The target is the DNA/RNA-binding protein Alba.

Target sequence: MAKNDDNKVFIGRKKTMNYVMAAMMVLNDKPVRLLARGRSISLAVDVAEIVMNRFIKGCTYGEIIVGTETITNTDGTSSNVSSMEIEIIPPKK

Starting antibody Fv, numbered sequentially along each chain: VH: QVQLVQSGAEVKKPGASVKVSCKAFGYTFTDDKIHWVRQAPGQGLEWVGWINPDDGDTNYAQKFQGRVTMTRDTSISTAYMELSRLRSDDTAVYYCARGEQYVHILDIWGQGTMVTVSS VL: DIQMTQSPSSVSASVGDRVTIACRASESINLFLNWYQQRPGKAPQLLIYAAEFLESGVPSRFSGSGSGTDFTLTINSLQPEDFATYYCQQIKSSRLTFGGGTKLEIK

A model of the two together, with the target as the first chain:
């Protein structure tokens, strides 16, 4: 089971609706954080907007954090990539 | 290209155990969960449980708690389901299916393994 | 556990007909519902996820609708290959459950 970070959705290469559904599952109980690097950042914004405009009225944005991460590639080399975290806060009851 | 291939049919006596394997091809095995679903002859689908290949965590349907054990070997991209203390009503086709990591969408299914329990 | 009730348990229809299959959850499952098709002798295949979204490669004659507790699967212009059993599945709770199935027979 995923522990301690069950409020996080790491945005990768899956279908947009998979991430939307994952975010909605978390938002049923608590704020969700969408985490993305590089090209996935655009998808993370799309996911957030779809959730807020189409599926859960009344959500608001929380923290939005932009940064740079150093990652180790499979060949042992390092790369710097842009990163983003988007917090979505569910509506009050 | 993505597929799950299961081990062959098994015939067992009541009281025995059975272990079915499910080998994954064409995707990163640790990215998604493996679910097990069974279907008795002429009956509907019944969820048995899932395993997360990344950390080995499992979740079983209450009906199977204490009788089912799900494991995996990431070095050969293979999941296993073992069912113990078999009874005749455990006779079924057992499917494995890939379930999306965050939401349980079962998008790829194995071919099924027939397990027959008879005296 | 969340109970899923499908109706009807079976239906007969002709090629070209429109068929609607219902699925009801014992408590709200929001949009967390999938539909599967199982042709005789074959493994199930995903048709629809999140109540209304077609899986890749699924013909547009299939559609899903509903949210909360009441869901429907509709097949427009029924084709011979649609002869199968259809299952709904809730994926909201940690313990997944299937509906009892609806067998579609083509006259």
């Amino acid at each position: 089971m995923a522990k301690n970070d069950d409020n996080k959705v790491f945005i990768g290469r899956k279908k947009t609706m998979n991430y939307v559904m994952a975010a909605m599952m978390v938002l049923n109980d608590k704020p969700v954080r969408l985490l993305a690097r590089g090209r996935s950042i655009s998808l993370a914004v799309d996911v957030a907007e779809i959730v807020m405009n189409r599926f859960i009225k009344g959500c608001t944005y929380g923290e939005i954090i932009v940064g740079t991460e150093t990652i180790t590639n499979t060949d042992g080399t390092s790369s710097n990539v842009s990163s983003m975290e988007i917090e979505i806060i569910p509506p009050k009851k | 290209q993505v597929q799950l291939v299961q081990s062959g049919a098994e015939v067992k006596k009541p009281g025995a155990s059975v272990k079915v394997s499910c080998k994954a091809f064409g995707y990163t095995f640790t990215d998604d969960k493996i679910h097990w679903v069974r279907q008795a002859p002429g009956q509907g689908l019944e969820w048995v449980g899932w395993i997360n290949p990344d950390d080995g965590d499992t979740n079983y349907a209450q009906k199977f708690q204490g009788r089912v054990t799900m494991t995996r070997d990431t070095s050969i991209s293979t999941a296993y389901m073992e069912l113990s203390r078999l009874r005749s009503d455990d006779t079924a086709v057992y499917y494995c299916a890939r379930g999306e990591q965050y939401v349980h969408i079962l998008d790829i299914w194995g071919q099924g393994t027939m397990v027959t329990v008879s005296s | 556990d969340i109970q899923m009730t499908q109706s009807p348990s079976s239906v007969s229809a002709s090629v070209g007909d429109r068929v609607t299959i219902a699925c009801r959850a014992s408590e709200s499952i929001n949009l967390f519902l999938n539909w599967y098709q199982q042709r005789p002798g074959k493994a199930p295949q995903l048709l629809i996820y999140a109540a209304e979204f077609l899986e890749s490669g699924v013909p547009s004659r299939f559609s899903g609708s509903g949210s909360g507790t009441d869901f429907t699967l509709t097949i427009n212009s029924l084709q011979p290959e649609d002869f199968a059993t259809y299952y709904c599945q809730q994926i909201k709770s940690s313990r997944l459950t299937f509906g009892g199935g609806t067998k579609l027979e083509i006259k």

Every structure and outcome here comes from computational prediction, and none was measured in an assay.

What does heavy E100L/V103Y do to the starting design?

Predicted affinity decreases sharply. In CDR-H3, heavy E100 forms a salt bridge with target K14, while heavy V103 rests against the helical target residues M21, A22 and M25. Lost charge and added bulk could both hurt, but the variant cannot be placed reliably.

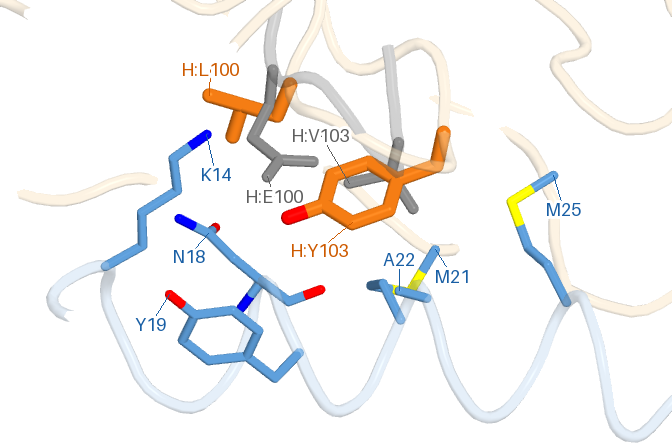
Heavy E100L/V103Y, with old side chains gray, new ones orange and target residues, including K14, M21 and A22, blue. In every panel, a dashed line is a polar contact in that particular model; the text follows the consensus of the predictions, so the two can differ.

How does heavy E100D/Q101R fare?

It ranks better and becomes the template, the design on which further variants are built. The shorter heavy D100 keeps the salt bridge to target K14 and adds a hydrogen bond to target N18. Heavy position 101 only grazes that lysine before and after, so the contacts point toward the aspartate, though neither substitution is tested alone.

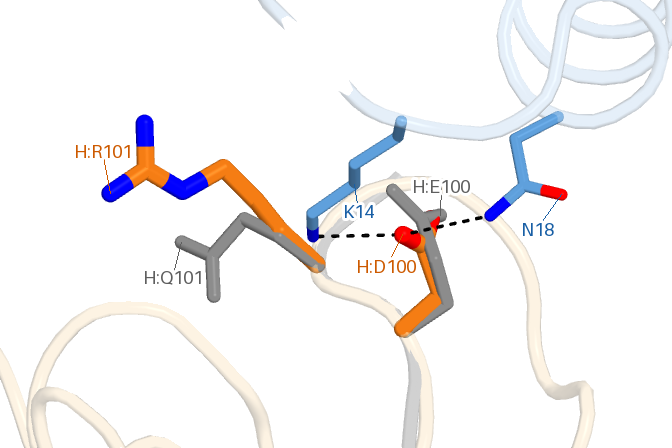
Heavy E100D/Q101R beside target K14 and N18.

What about light F32Y/Y49F?

This variant ranks worse. Light Y32 still lies against target M21 and M25, adding a hydrogen bond to the latter's backbone, while light framework position 49 shifts from target K15 to M17. The new bond apparently does not offset the pair's costs.

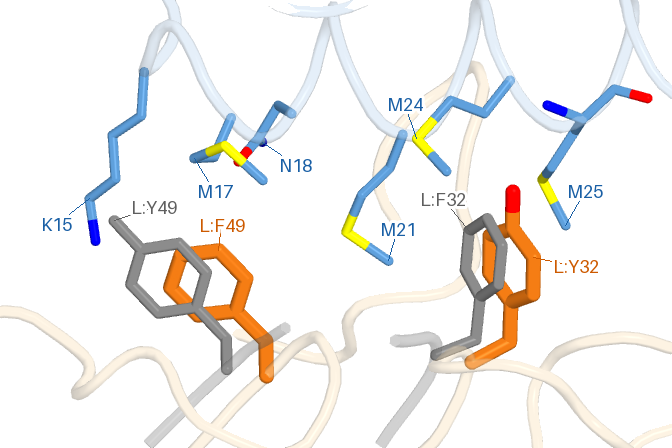
Light F32Y/Y49F near target K15, M17, M21 and M25.

What happens with heavy V103Y alone?

Predicted affinity drops steeply, and no dependable binding mode emerges. Heavy V103 sits against target M21 and A22, where there is probably too little room for an aromatic ring.

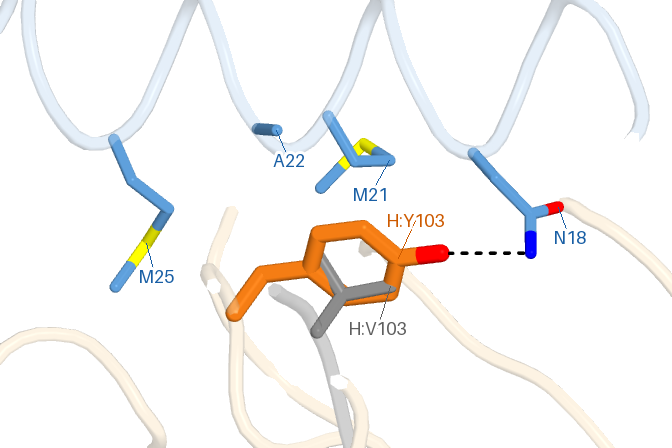
Heavy V103Y beside target M21, A22 and M25.

How does heavy D100T/Y102P compare?

It ranks far below the template. Heavy T100 keeps the hydrogen bond to target N18 but loses the K14 salt bridge. Heavy P102 still touches target A22 but gives up the tyrosine's hold on the target strand: packing against V9 and a hydrogen bond to the F10 backbone. Either loss could matter.

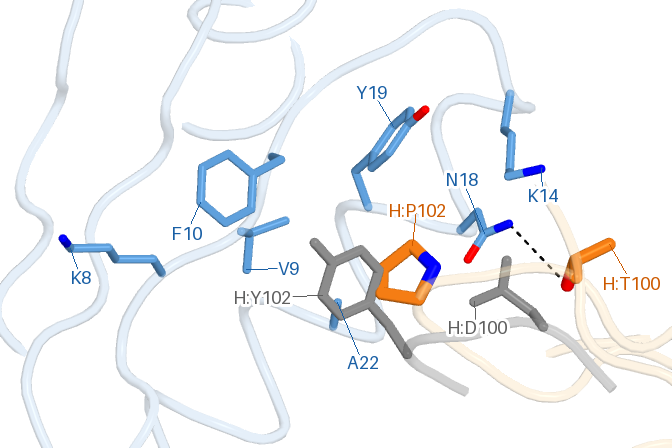
Heavy D100T/Y102P with target V9, F10, K14, N18 and A22.

What is the effect of heavy D31S?

Predicted affinity is essentially unchanged, and the template stays. Neither side chain at this CDR-H1 position makes a lasting target contact.

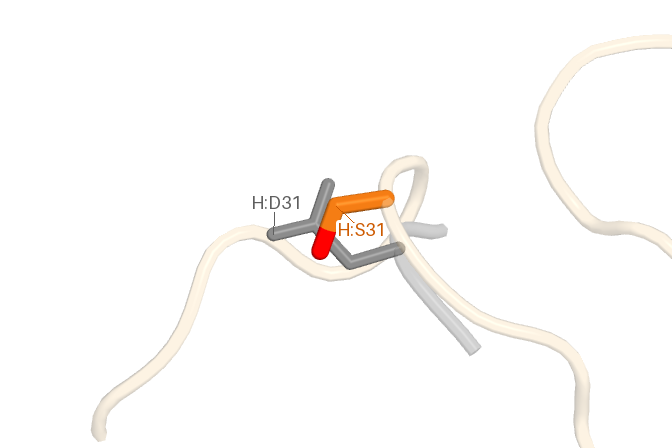
Heavy D31S, with no target residue near enough to draw.

And light N30Q?

Predicted affinity increases, and the substitution joins the template. In CDR-L1, asparagine only brushes target M24. Glutamine, one methylene longer, hydrogen-bonds to target N28, so extra reach is the likely benefit.

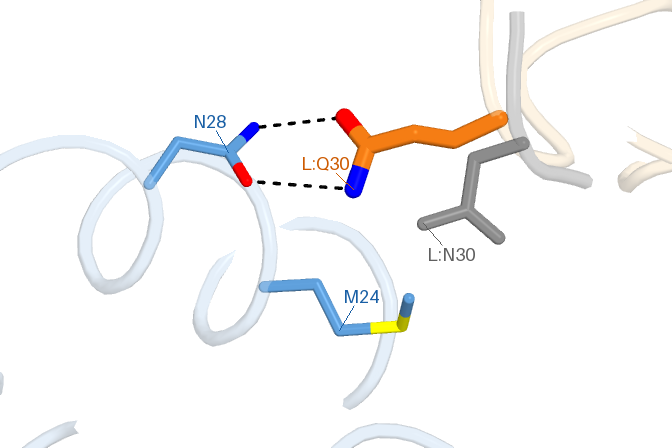
Light N30Q beside target M24 and N28.

What comes of heavy D100E/V103T/I105A with light Q30N?

The combination ranks much worse and yields no trustworthy pose. It reverts the two residues that hydrogen-bond to target N18 and N28, makes heavy position 103 more polar, and trims heavy I105, which skims target N18 and M21. Their effects cannot be separated.

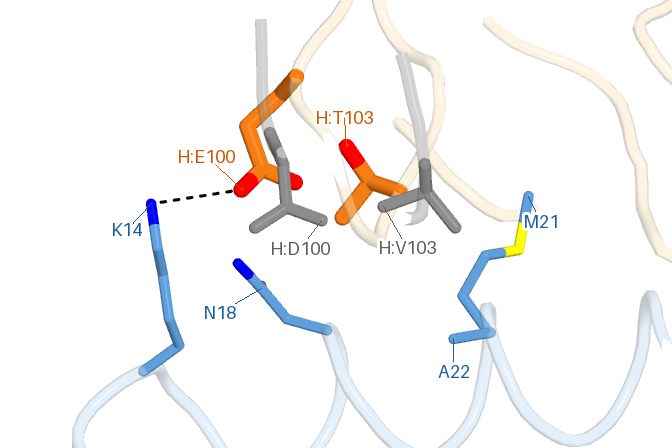
Heavy D100E/V103T near target K14, N18, M21 and A22.

What if heavy D57E/V103T/I105A accompanies light E52D?

Predicted affinity falls greatly, with the pose uncertain. Heavy D57 has no stable contact, but shortening light E52 could strain its salt bridge with target R54. Heavy V103T/I105A is shared with the previous variant, which casts suspicion on the pair without singling out either member.

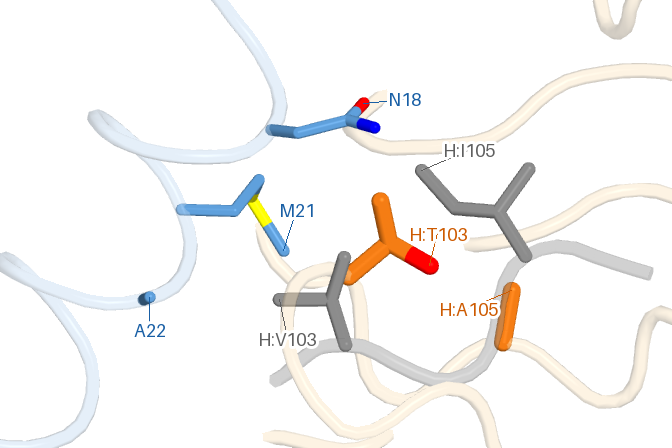
Heavy V103T/I105A beside target N18, M21 and A22.

Where does heavy D100P/I105R with light A50D/F53R rank?

Far below the template, and without a reliable pose. Light A50 and F53 in CDR-L2 normally cover target M21 and M17, respectively, and charges probably suit those methionines poorly. Proline also removes an acidic partner of target K14.

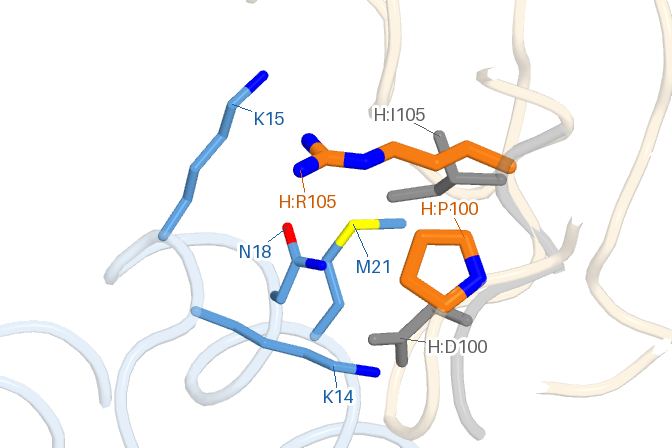
Heavy D100P/I105R laid onto the template's pose, near target K14, K15, N18 and M21.

How about heavy V103L with light F53L/E55F/S56G?

Predicted affinity decreases markedly. Both leucines retain their predecessors' contacts, and heavy L103 also reaches target N18. However, light F55 loses the salt bridge to target K15, light G56 loses a faint contact there, and heavy D100 stops packing against target K14. Poorer engagement of the lysines is a plausible cause.

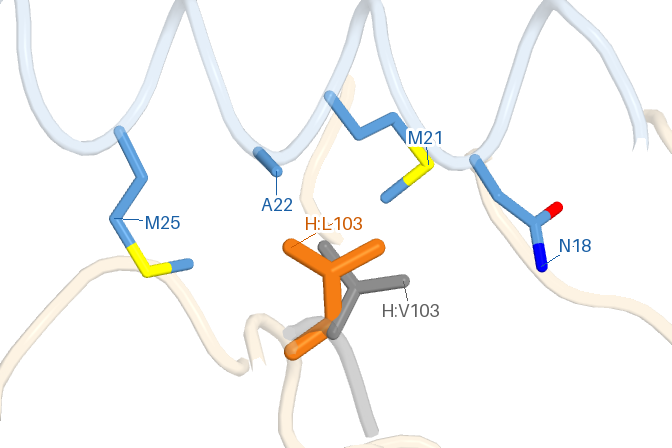
Heavy V103L with target N18, M21, A22 and M25.

What does heavy D32Q with light F32I do?

It ranks far worse, leaving the complex ill-defined. Glutamine lacks the charge that pairs heavy D32 with target K14, and isoleucine lacks the broad ring that light F32 spreads over target M21, M24 and M25. Both may contribute.

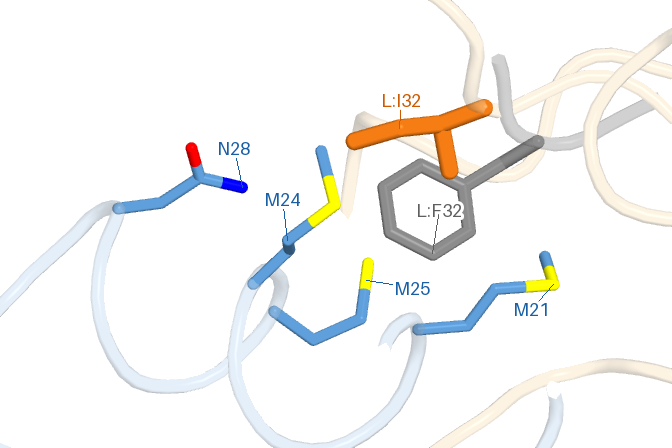
Light F32I near target M21, M24 and M25.

What follows from heavy D100Y with light Q30T/A50F/I91L?

A large decrease in predicted affinity. Heavy Y100 lies against target K14, N18 and Y19, light F50 against target M17, M21, M24 and F55, and light L91 against target M21. Yet a salt bridge and the hydrogen bonds to target N18 and N28 disappear, and light L31 loses target M21 and M24. The added packing seems a poor exchange.

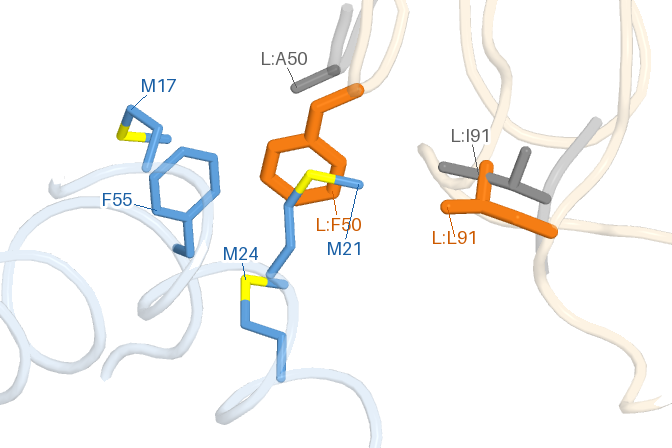
Light A50F/I91L with target M17, M21, M24 and F55.

How does heavy D100E/R101G/Y102R/I105G perform?

It ranks much worse, and its contacts cannot be assigned with confidence. Two glycines may loosen CDR-H3, while arginine replaces the ring that meets target V9 and A22.

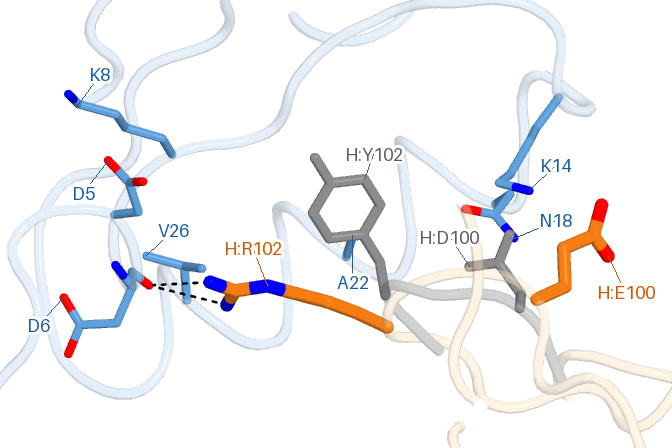
Heavy D100E/Y102R near target K8, K14, N18 and A22.

What does heavy D32Y change?

Predicted affinity decreases. Tyrosine still touches target K14 but cannot form the aspartate's salt bridge. This single substitution suggests that charge matters more than bulk beside this loop lysine.

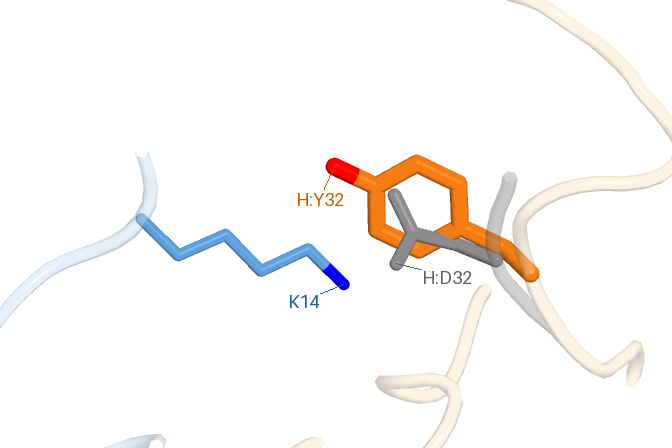
Heavy D32Y beside target K14.

What about heavy Y102M with light L31W/F32W/Y49N?

The variant ranks far worse. Heavy M102 keeps target A22 but loses the strand contacts. Despite their size, light W31 loses target M21 and F55, and light W32 loses target M24. Light N49 leaves target K15, and light Q30 no longer bonds to target N28. New packing elsewhere, on target N18 and F55, apparently cannot compensate.

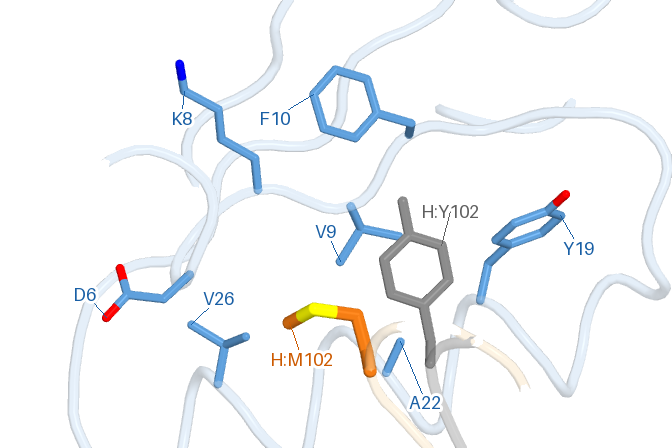
Heavy Y102M near target V9, F10 and A22.

How does heavy K33R fare?

It ranks level with the template and is not kept. The positive charge is conserved, and neither residue consistently touches the target.

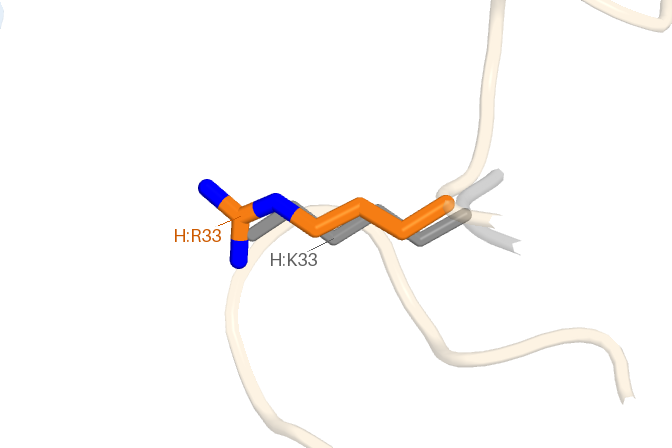
Heavy K33R, with no target residue within drawing range.

What happens with heavy Y102H/V103T and light Y49I/F53Y?

Predicted affinity increases, and all four are kept. Heavy H102 preserves the tyrosine's contacts, including the backbone hydrogen bond, and adds packing against target F10. Heavy T103, similar in size to valine, hydrogen-bonds to target N18 and lies against N18, M21, A22 and M25. Light I49 moves from target K15 to M17, which light Y53 continues to cover.

Heavy R101 and I105 also gain packing on target F10 and N18, respectively. Together these gains seem to outweigh the costs: light E55 loses its salt bridge to target K15, heavy D100 loses packing on target K14, and heavy R98 brings a like charge near that lysine. Heavy V103T also appears in two poorly ranked variants, so its companions probably matter, and no single substitution can take the credit.

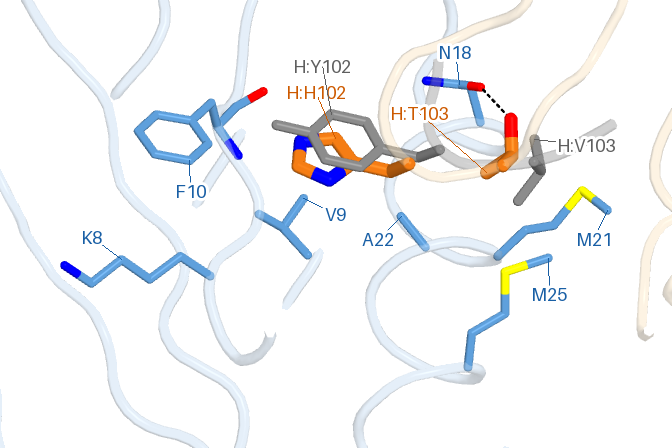
Heavy Y102H/V103T with target V9, F10, N18, M21, A22 and M25.

Which design ranks best overall?

The one carrying heavy E100D/Q101R/Y102H/V103T and light N30Q/Y49I/F53Y, whose predicted affinity is far above that of the start and whose interface is modelled with confidence.

Its sequence: VH: QVQLVQSGAEVKKPGASVKVSCKAFGYTFTDDKIHWVRQAPGQGLEWVGWINPDDGDTNYAQKFQGRVTMTRDTSISTAYMELSRLRSDDTAVYYCARGDRHTHILDIWGQGTMVTVSS VL: DIQMTQSPSSVSASVGDRVTIACRASESIQLFLNWYQQRPGKAPQLLIIAAEYLESGVPSRFSGSGSGTDFTLTINSLQPEDFATYYCQQIKSSRLTFGGGTKLEIK

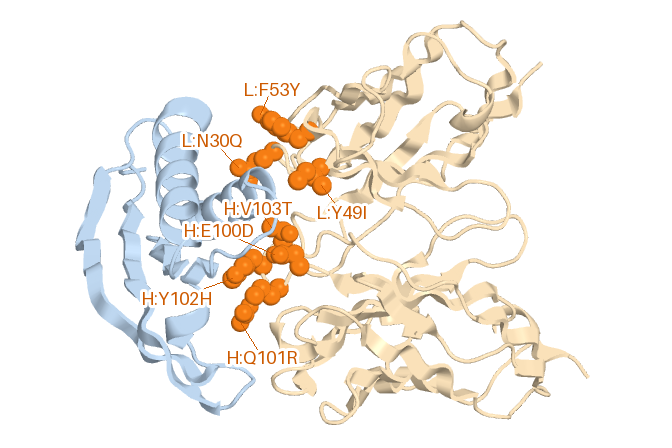
The final complex, with the target pale blue, the binder pale orange and side chains that differ from the start as orange spheres.

What does this target want from a binder?

The predictions favor aspartates at heavy 32 and 100 around target K14. At heavy 102 they favor a hydrogen-bonding ring, histidine or tyrosine, against target V9 and F10. Heavy 103 suits a compact valine or threonine against the helix, and light 30 a glutamine long enough to reach target N28. Light L31, F32, I49, A50, Y53 and I91 supply largely nonpolar cover for target M17, M21, M24 and M25.

The predictions disfavor tyrosine at heavy 103 and removing the acids beside target K14. On the less direct evidence of combined substitutions, they also argue against shrinking heavy I105, losing the ring at heavy 102, and putting charges or oversized rings against the target's methionines.